# Design review: a minibinder against a flavodoxin-like protein

The target was a flavodoxin-like domain-containing protein from Candidatus Gottesmanbacteria.

Target sequence, possibly a single domain: MNNMLQKNYLVVYYSHTGNTERIANLISKYLDCDIEKIEDMKKRSGPMGYVLAGRDGLLKKLTNIGNIKNDPSSYKTIIIGTPVWVSVTPAVRTYLSLYGNKIKNAAFFCTMEGSGGKKAFQDMEVVYGKKPISTLEIKLNEIDKDQFEEKIKEFIRRIKTLKNLYYSK

Starting binder: SQEERYRRIARAQALEIAAEYSSEELNELAQVSLLFIEFSKHLEKQVAGEVFIKIFNKELVRRGLKPQ

A model of the two together, with the target as the first chain:
């Protein structure tokens, strides 16, 4: 009997303007794995949406997120993506707060204007309670110039290599 | 233009917030507006910051408080 239902990877992400979603979709494609968008139930439209999002990121706020569809405990590794809003977004912070104890291994990625990814990953690590097995920062200008695919392939290679070490026994 | 429409929406939103929010909340939003002006490379965030800092600081001063 084939036990092909044991799943290795899930990509979970929040995206506001589509940049993080684009990166998440590529990671999911290269890993051939499940993908889930975190729904932030708080509306964040227009110019005020940017400023309120920045405040919420700065103040380490949580938010109301939609029901998850994929139980993270059913996967060996969760790849979690966020745009940088001063730090990690409230949606991703909330996901990790609610479900981090069910995540065996995590890898983090972010989309950022020029900096802030390391702060976002530090805040994510604090909420998660463990170190991620790998991280990936992608700048918006790399997305605009379509110059990110090799960074994604390298990130995925590291995730697959480190996973093999952890589970080779 | 798209920028002019965006600025009009931003002004309307900022005025509504200035009328409704506490002074502490306005101070927090003014701080974020300055961060967008100083550090963001994203044009929409820069414009939102520029519009918002003027309106929020004007209201803080009207309340007898120090602007950001």
């Amino acid at each position: 009997m084939n036990n092909m239902l044991q799943k290795n990877y899930l990509v979970v992400y929040y995206s506001h303007t589509g940049n993080t979603e684009r990166i998440a979709n590529l990671i999911s494609k290269y890993l051939d794995c499940d993908i889930e968008k975190i729904e932030d139930m708080k509306k964040r439209s227009g110019p005020m949406g940017y400023v309120l999002a920045g405040r919420d990121g700065l103040l380490k706020k949580l938010t109301n997120i939609g029901n998850i569809k994929n139980d993270p405990s059913s996967y060996k590794t969760i790849i979690i993506g966020t745009p940088v809003w001063v730090s990690v977004t409230p949606a991703v912070r909330t996901y990790l707060s609610l479900y981090g104890n069910k995540i065996k291994n995590a890898a983090f990625f972010c989309t950022m204007e020029g900096s802030g990814g390391k702060k976002a990953f530090q805040d994510m690590e604090v909420v998660y309670g463990k170190k991620p097995i790998s991280t990936l920062e992608i700048k918006l200008n790399e997305i605009d110039k379509d110059q990110f695919e090799e960074k994604i392939k390298e990130f995925i290679r590291r995730i697959k290599t480190l996973k093999n070490l952890y589970y080779s026994k | 233009s798209q920028e002019e429409r965006y600025r009009r929406i931003a002004r309307a939103q900022a005025l509504e917030i200035a009328a409704e929010y506490s002074s502490e909340e306005l101070n927090e939003l003014a701080q974020v507006s300055l961060l967008f002006i100083e550090f963001s490379k994203h044009l929409e965030k820069q414009v939102a910051g520029e519009v918002f800092i003027k309106i929020f600081n004007k209201e803080l001063v009207r309340r007898g408080l120090k602007p950001q």

All structures and shifts in binding described here were computed, and none was checked by experiment.

## Around the target's Pro47 and Tyr50

In round 1, F52Y gave a predicted loss of affinity. Phe52, on the binder's third helix, had rested against the target's Pro47, Met48 and Val51, and the variant could not be placed reliably. The added hydroxyl probably found neither room nor a hydrogen-bond partner in that nonpolar patch.

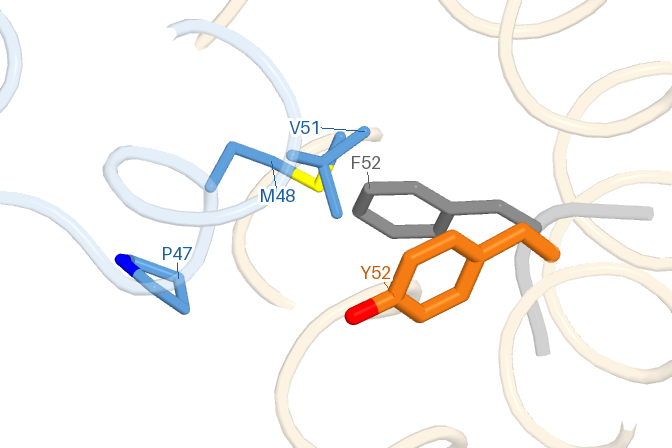
F52Y beside the target's Pro47, Met48 and Val51, with the old side chain in gray, the new one in orange and target residues in blue. Here and below, any dashes link polar atoms that lie close in one sampled model; the text counts only contacts that most of the models share.

For round 2's Y6K+E44F, binding was expected to be weaker than the running best's. Tyr6, on the binder's first helix, had lain against the target's Pro47, while Glu44, on the third, had touched and hydrogen-bonded to the target's Tyr50. The variant gave up both an aromatic face and a hydrogen-bond acceptor, but without a dependable model neither could be singled out.

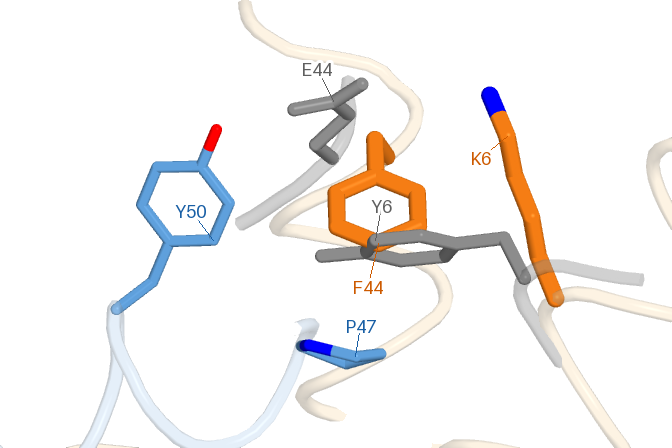
Y6K+E44F near the target's Pro47 and Tyr50.

In round 3, the predicted effect of H42M on binding was favorable. His42, in the binder's loop between the second and third helices, had contacted the target's Tyr50. Methionine kept that contact and also reached the target's Glu113, perhaps because its flexible chain fitted the surface better than a ring. Although the Tyr6 contact and the Glu44 hydrogen bond dropped away, H42M was carried forward.

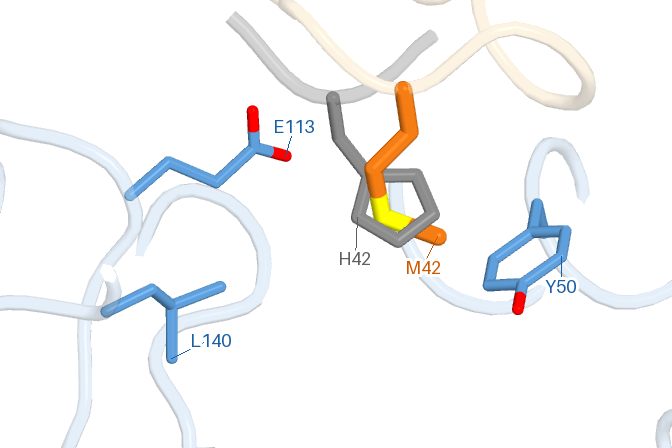
H42M with the target's Tyr50, Glu113 and Leu140.

Modelled binding strength for K45Y, in round 4, seemed lower than for the running best. Lys45, on the binder's third helix, had done two jobs, lying along the target's Tyr50 and forming a salt bridge with its Glu113. Tyrosine lacks the charge for that bridge, which may be why the variant's placement was uncertain.

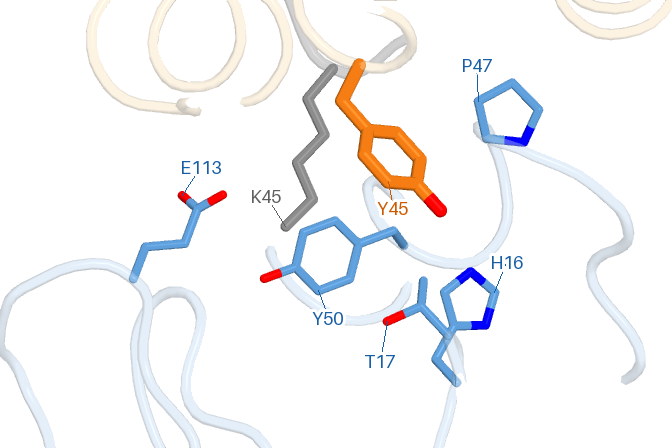
K45Y amid target residues including Pro47, Tyr50 and Glu113.

## Along the binder's second helix

Round 5 introduced L35A, and predicted binding moved in neither direction. Leu35, on the binder's second helix, had only grazed the target's Val86, so alanine, which made no lasting contact, apparently gave up little. The binder's Tyr6 returned to the target's Pro47, but the change was not kept.

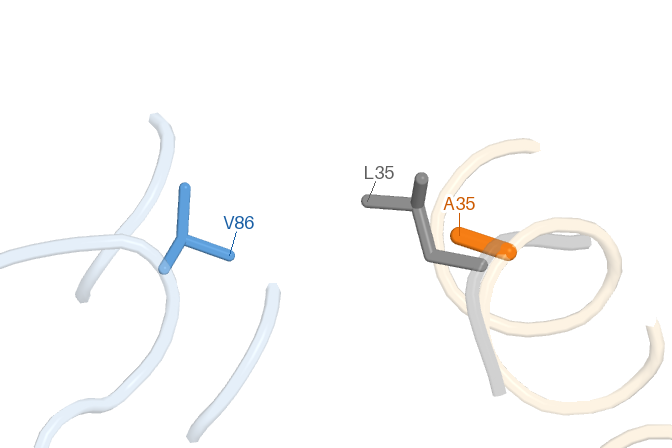
L35A opposite the target's Val86.

In round 6, Y21F+L29E+E44T+K45R gave a large predicted loss of affinity. The binder's Leu29 had sat against the target's Val51, Leu52 and Arg55, and loop residue Tyr21 had skimmed the last two. Binder Glu44 and Lys45 had both met the target's Tyr50, with Lys45 also bridging to Glu113. No trustworthy complex emerged. A carboxylate on the largely nonpolar site of Leu29 was a plausible cause, though it was not tested alone.

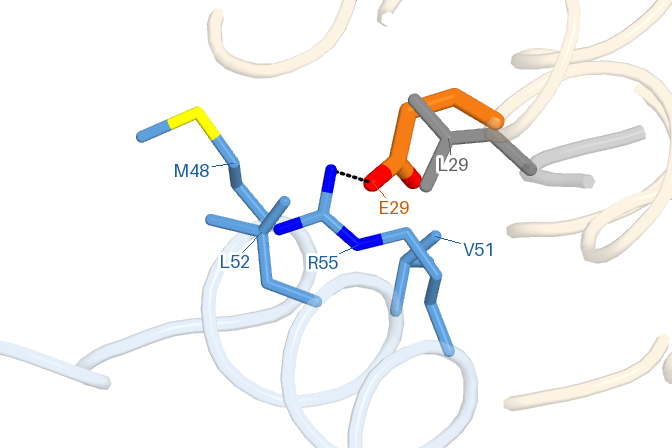
L29E with the target's Met48, Val51, Leu52 and Arg55.

For round 7's L35M, binding was expected to be stronger than the running best's. Methionine made full contact with the target's Val86, which leucine had only brushed, and the binder's Tyr6 regained the target's Pro47. That Tyr6 contact had also returned with alanine, to no benefit, so methionine's longer reach was the likelier explanation. L35M was kept.

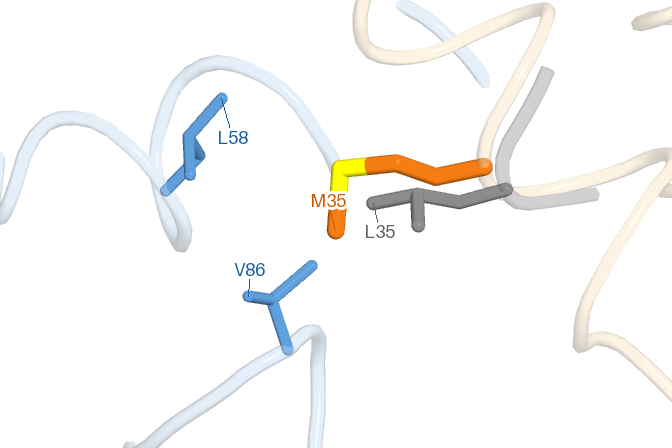
L35M with the target's Leu58 and Val86.

In round 8, the computed effect of A10F+L29D+M35L+F36W on binding was strongly unfavorable, and the binder's position became uncertain. Its Ala10 had fitted against the target's Pro47, and its Phe36 against Tyr50 and Val51, so larger rings may have crowded both sites. The variant also put a charge in place of Leu29, beside the target's Val51, and reversed the change that had reached Val86. The loss could not be apportioned among them.

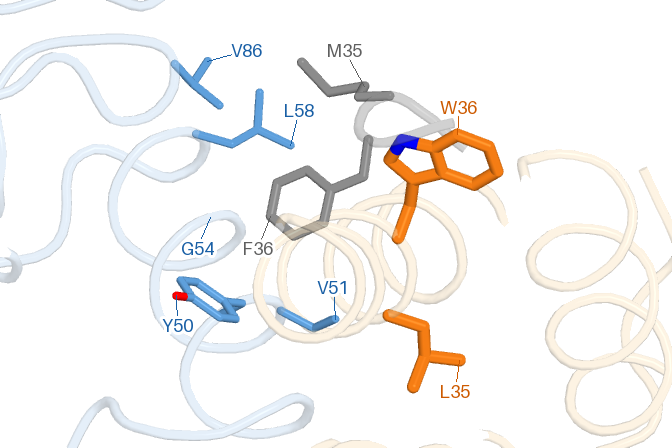
F36W and M35L, laid onto the earlier design's pose, near target residues including Tyr50, Val51 and Val86.

Predicted binding strength for Y6D+L29M, in round 9, was lower than for the running best. Aspartate only skimmed the target's Pro47, where the tyrosine ring had made proper contact. Methionine at binder position 29 kept the target's Val51 and Arg55 but traded Leu52 for Met48, and the binder's Glu25 gained a salt bridge to Arg55. The weakened contact with Pro47 may have outweighed that bridge, although the methionine could also have contributed.

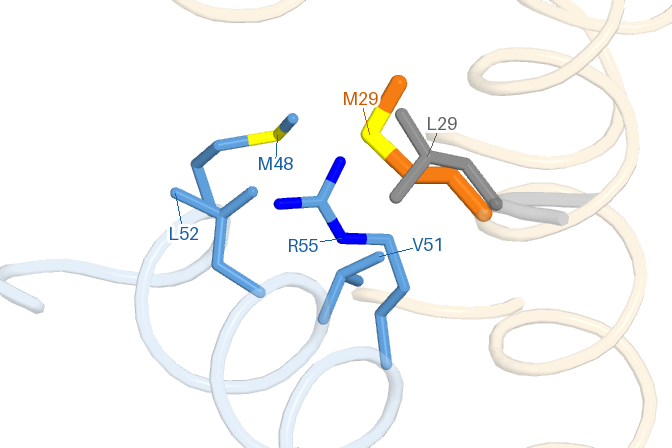
L29M with the target's Met48, Val51, Leu52 and Arg55.

Round 10 combined Y6I+V32I+E44D, and predicted binding moved downward. Isoleucine at binder position 32 kept valine's contacts with the target's Val51, Gly54 and Arg55 and added Leu58, while the binder's Phe56 reached Met48. However, Ile6 made only marginal contact with the target's Pro47, the shorter Asp44 scarcely reached Tyr50, and the binder's Met42 left Tyr50. The losses around those two target rings seemed to dominate.

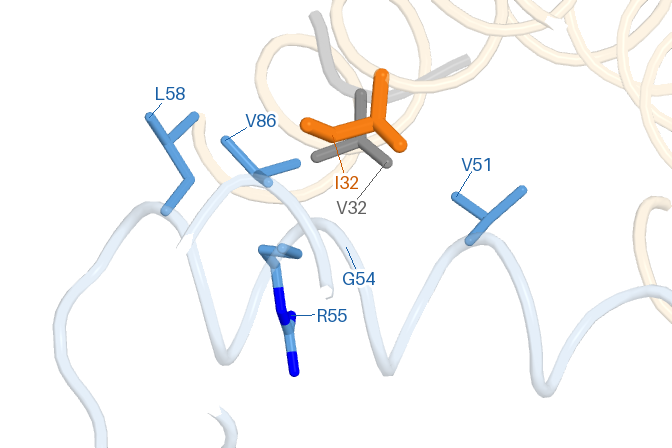
V32I with the target's Val51, Gly54, Arg55, Leu58 and Val86.

## The target helix from Pro47 to Leu58, and Glu113

In round 11, I9F+Q13K+E25K+F52Y gave a large predicted loss of affinity, with no reliable placement. On the binder's first helix, Ile9 had contacted the target's Pro47, and Gln13 had lain against Met48 and hydrogen-bonded to its backbone. Binder Glu25 had lightly touched the target's Arg55, which a lysine might repel. F52Y had already been unfavorable alone, so the part played by the other changes remained unclear.

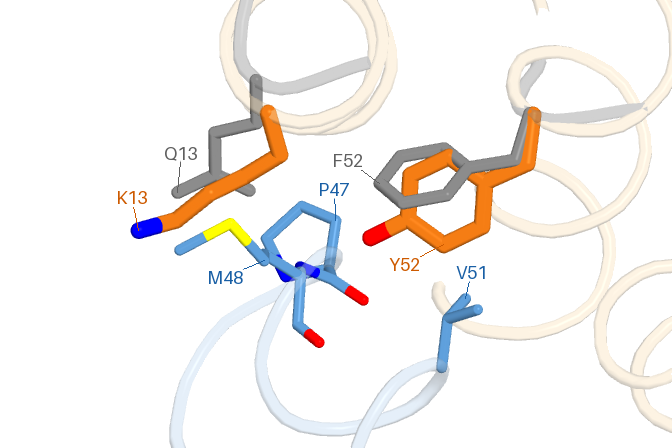
F52Y and Q13K, laid onto the earlier design's pose, beside the target's Pro47, Met48 and Val51.

For round 12's K45F, binding was expected to be much weaker than the running best's, and the complex could not be modelled with confidence. Like tyrosine in round 4, phenylalanine replaced a flexible, charged chain with a bulky, neutral ring. Both results suggested that this binder position needed to slip alongside the target's Tyr50 and offer a positive charge to its Glu113.

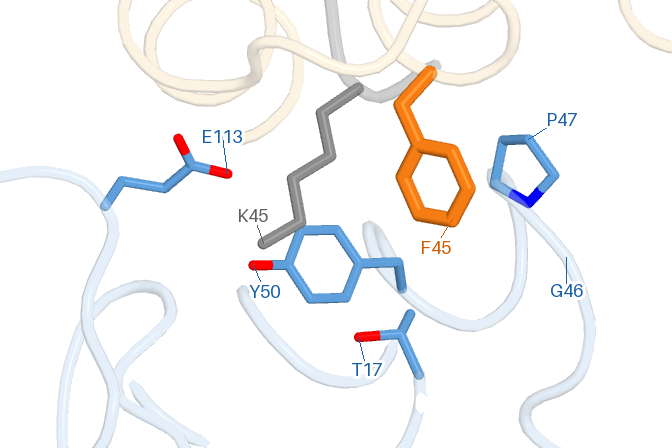
K45F amid target residues including Pro47, Tyr50 and Glu113.

In round 13, the predicted effect of V32W on binding was strongly unfavorable. The binder's Val32 had nestled against the target's Val51, Gly54 and Arg55. Glycine leaves a shallow hollow on a helix surface, and this one had accommodated isoleucine in round 10. Tryptophan was probably too large for it, and no convincing arrangement of the two proteins was found.

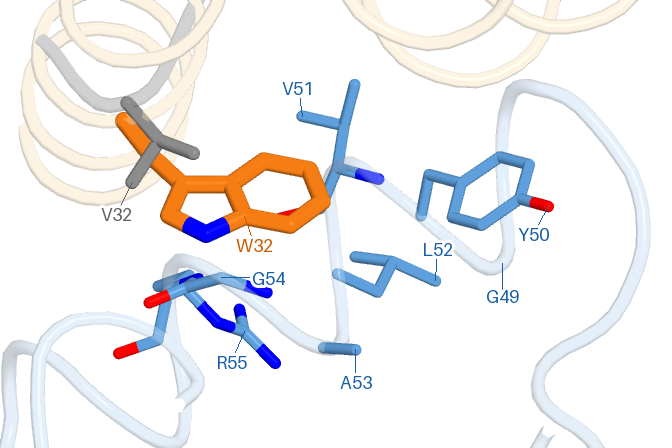
V32W, laid onto the earlier design's pose, against target residues Gly49 through Arg55.

Modelled binding strength for E24K+V32I+E44D+F52L, in round 14, was higher than for the running best. The binder's Ile32 again added the target's Leu58, and Phe56 again reached Met48. This time Asp44 stayed against the target's Tyr50. The binder's smaller Leu52 gave up Pro47 but held Met48 and Val51, while position 24 made no lasting contact before or after.

V32I and E44D had also appeared in round 10, so the difference lay in keeping Tyr6, adding E24K and F52L, or some mixture of these. All four changes were carried forward.

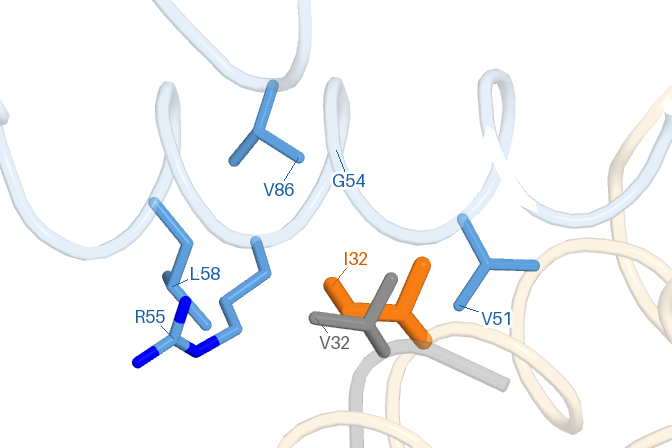
V32I with the target's Val51, Gly54, Arg55, Leu58 and Val86.

## The interface rim and the binder's first helix

Round 15 paired F39N+I53L, and predicted binding moved upward. Position 39, at the end of the binder's second helix, only brushed the target's Glu113 with either side chain. Position 53, on the third helix, had no persistent target contact before or after. The contacts did not explain the gain, and both changes were kept.

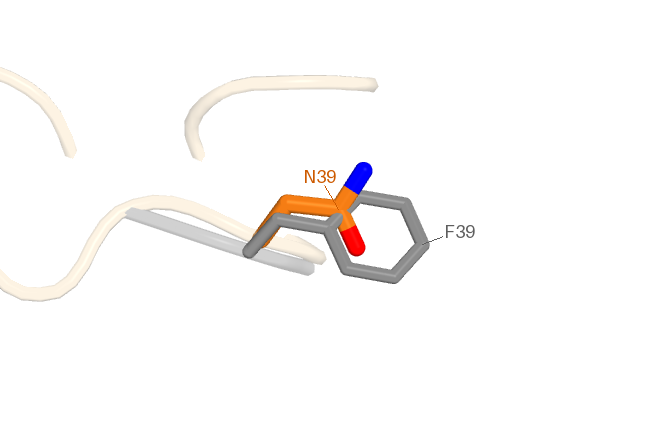
F39N, with no target residue close enough to be drawn.

In round 16, Y6W+I17D+L65A gave a predicted gain in affinity. Tryptophan spread across the target's Gly46, Pro47 and Tyr50, where tyrosine had met only Pro47. Binder position 17 lost its contact with the target's Met48, but the binder's Tyr21 picked that residue up, and Glu28 came against the target's Arg55. Position 65, in the binder's tail, stayed clear of the interface.

The binder's Met42 and Asp44 lost contact with the target's Leu140 and Tyr50, respectively. The broader aromatic surface was the most plausible source of the gain, though Y6W was never isolated. All three changes were carried forward.

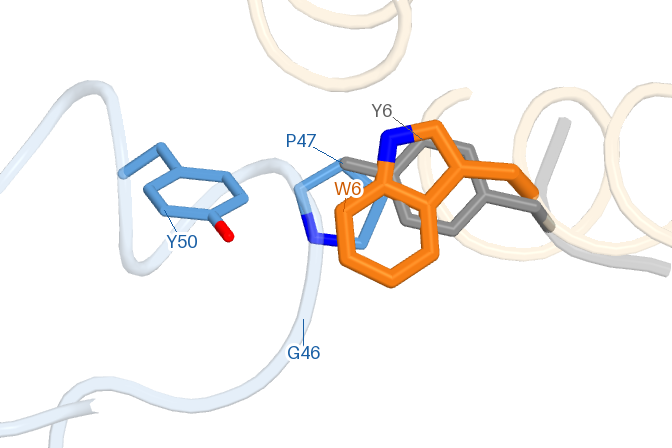
Y6W with the target's Gly46, Pro47 and Tyr50.

For round 17's Q13R+S40E+F56M, binding was expected to be much weaker than the running best's. The binder's Gln13 had hydrogen-bonded to the target backbone at Ser45 and Met48, its Ser40 had hydrogen-bonded to Glu113, and its Phe56 had rested on Met48. Arginine may have disrupted the backbone bonds, and glutamate beside Glu113 would invite repulsion. The model was too uncertain to distinguish these explanations.

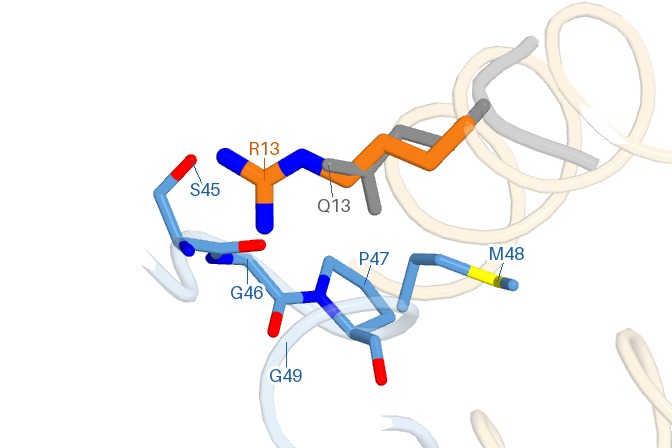
Q13R, laid onto the earlier design's pose, beside target residues Ser45 through Gly49.

## The interface as a whole

The overall best was the round 16 design, which accumulated the changes from rounds 3, 7, 14, 15 and 16. It was predicted to bind far better than the starting binder, and its interface was modelled with confidence.

Final binder: SQEERWRRIARAQALEDAAEYSSKELNELAQISLMFIENSKMLDKQVAGEVLLKIFNKELVRRGAKPQ

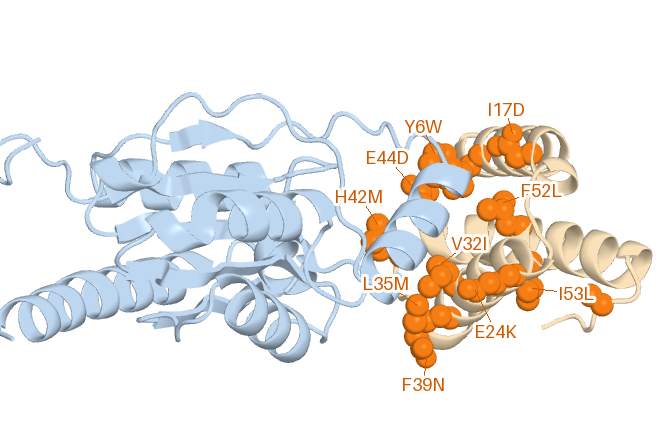
The final complex, with the target in pale blue, the binder in pale orange and side chains that differ from the start as orange spheres.

The predictions favored a closely fitted, mostly nonpolar surface over the target's Pro47, Met48, Tyr50 and Val51. On the binder, that meant a broad aromatic at position 6, Ile9, small alanines at 10 and 48, and hydrophobic side chains at 29, 36, 52 and 56, with Tyr21 also covering Met48. Valine or isoleucine at 32 suited the hollow over the target's Gly54. Methionine was favored at 35 and 42, each supported by a single change, although Met35 was not among the main contacts in the final model.

The favored designs also kept their polar anchors. The binder's Gln13 bonded to the target backbone, while Ser40, the backbone of Lys41 and the charge of Lys45 converged on the target's Glu113.

Tested singly, tyrosine at binder position 52, aromatic rings at 45 and tryptophan at 32 were all predicted to weaken binding. The predictions also disfavored acids at 29, non-aromatic residues at 6, long basic residues at 13 and glutamate at 40, but those cautions rested only on combined changes.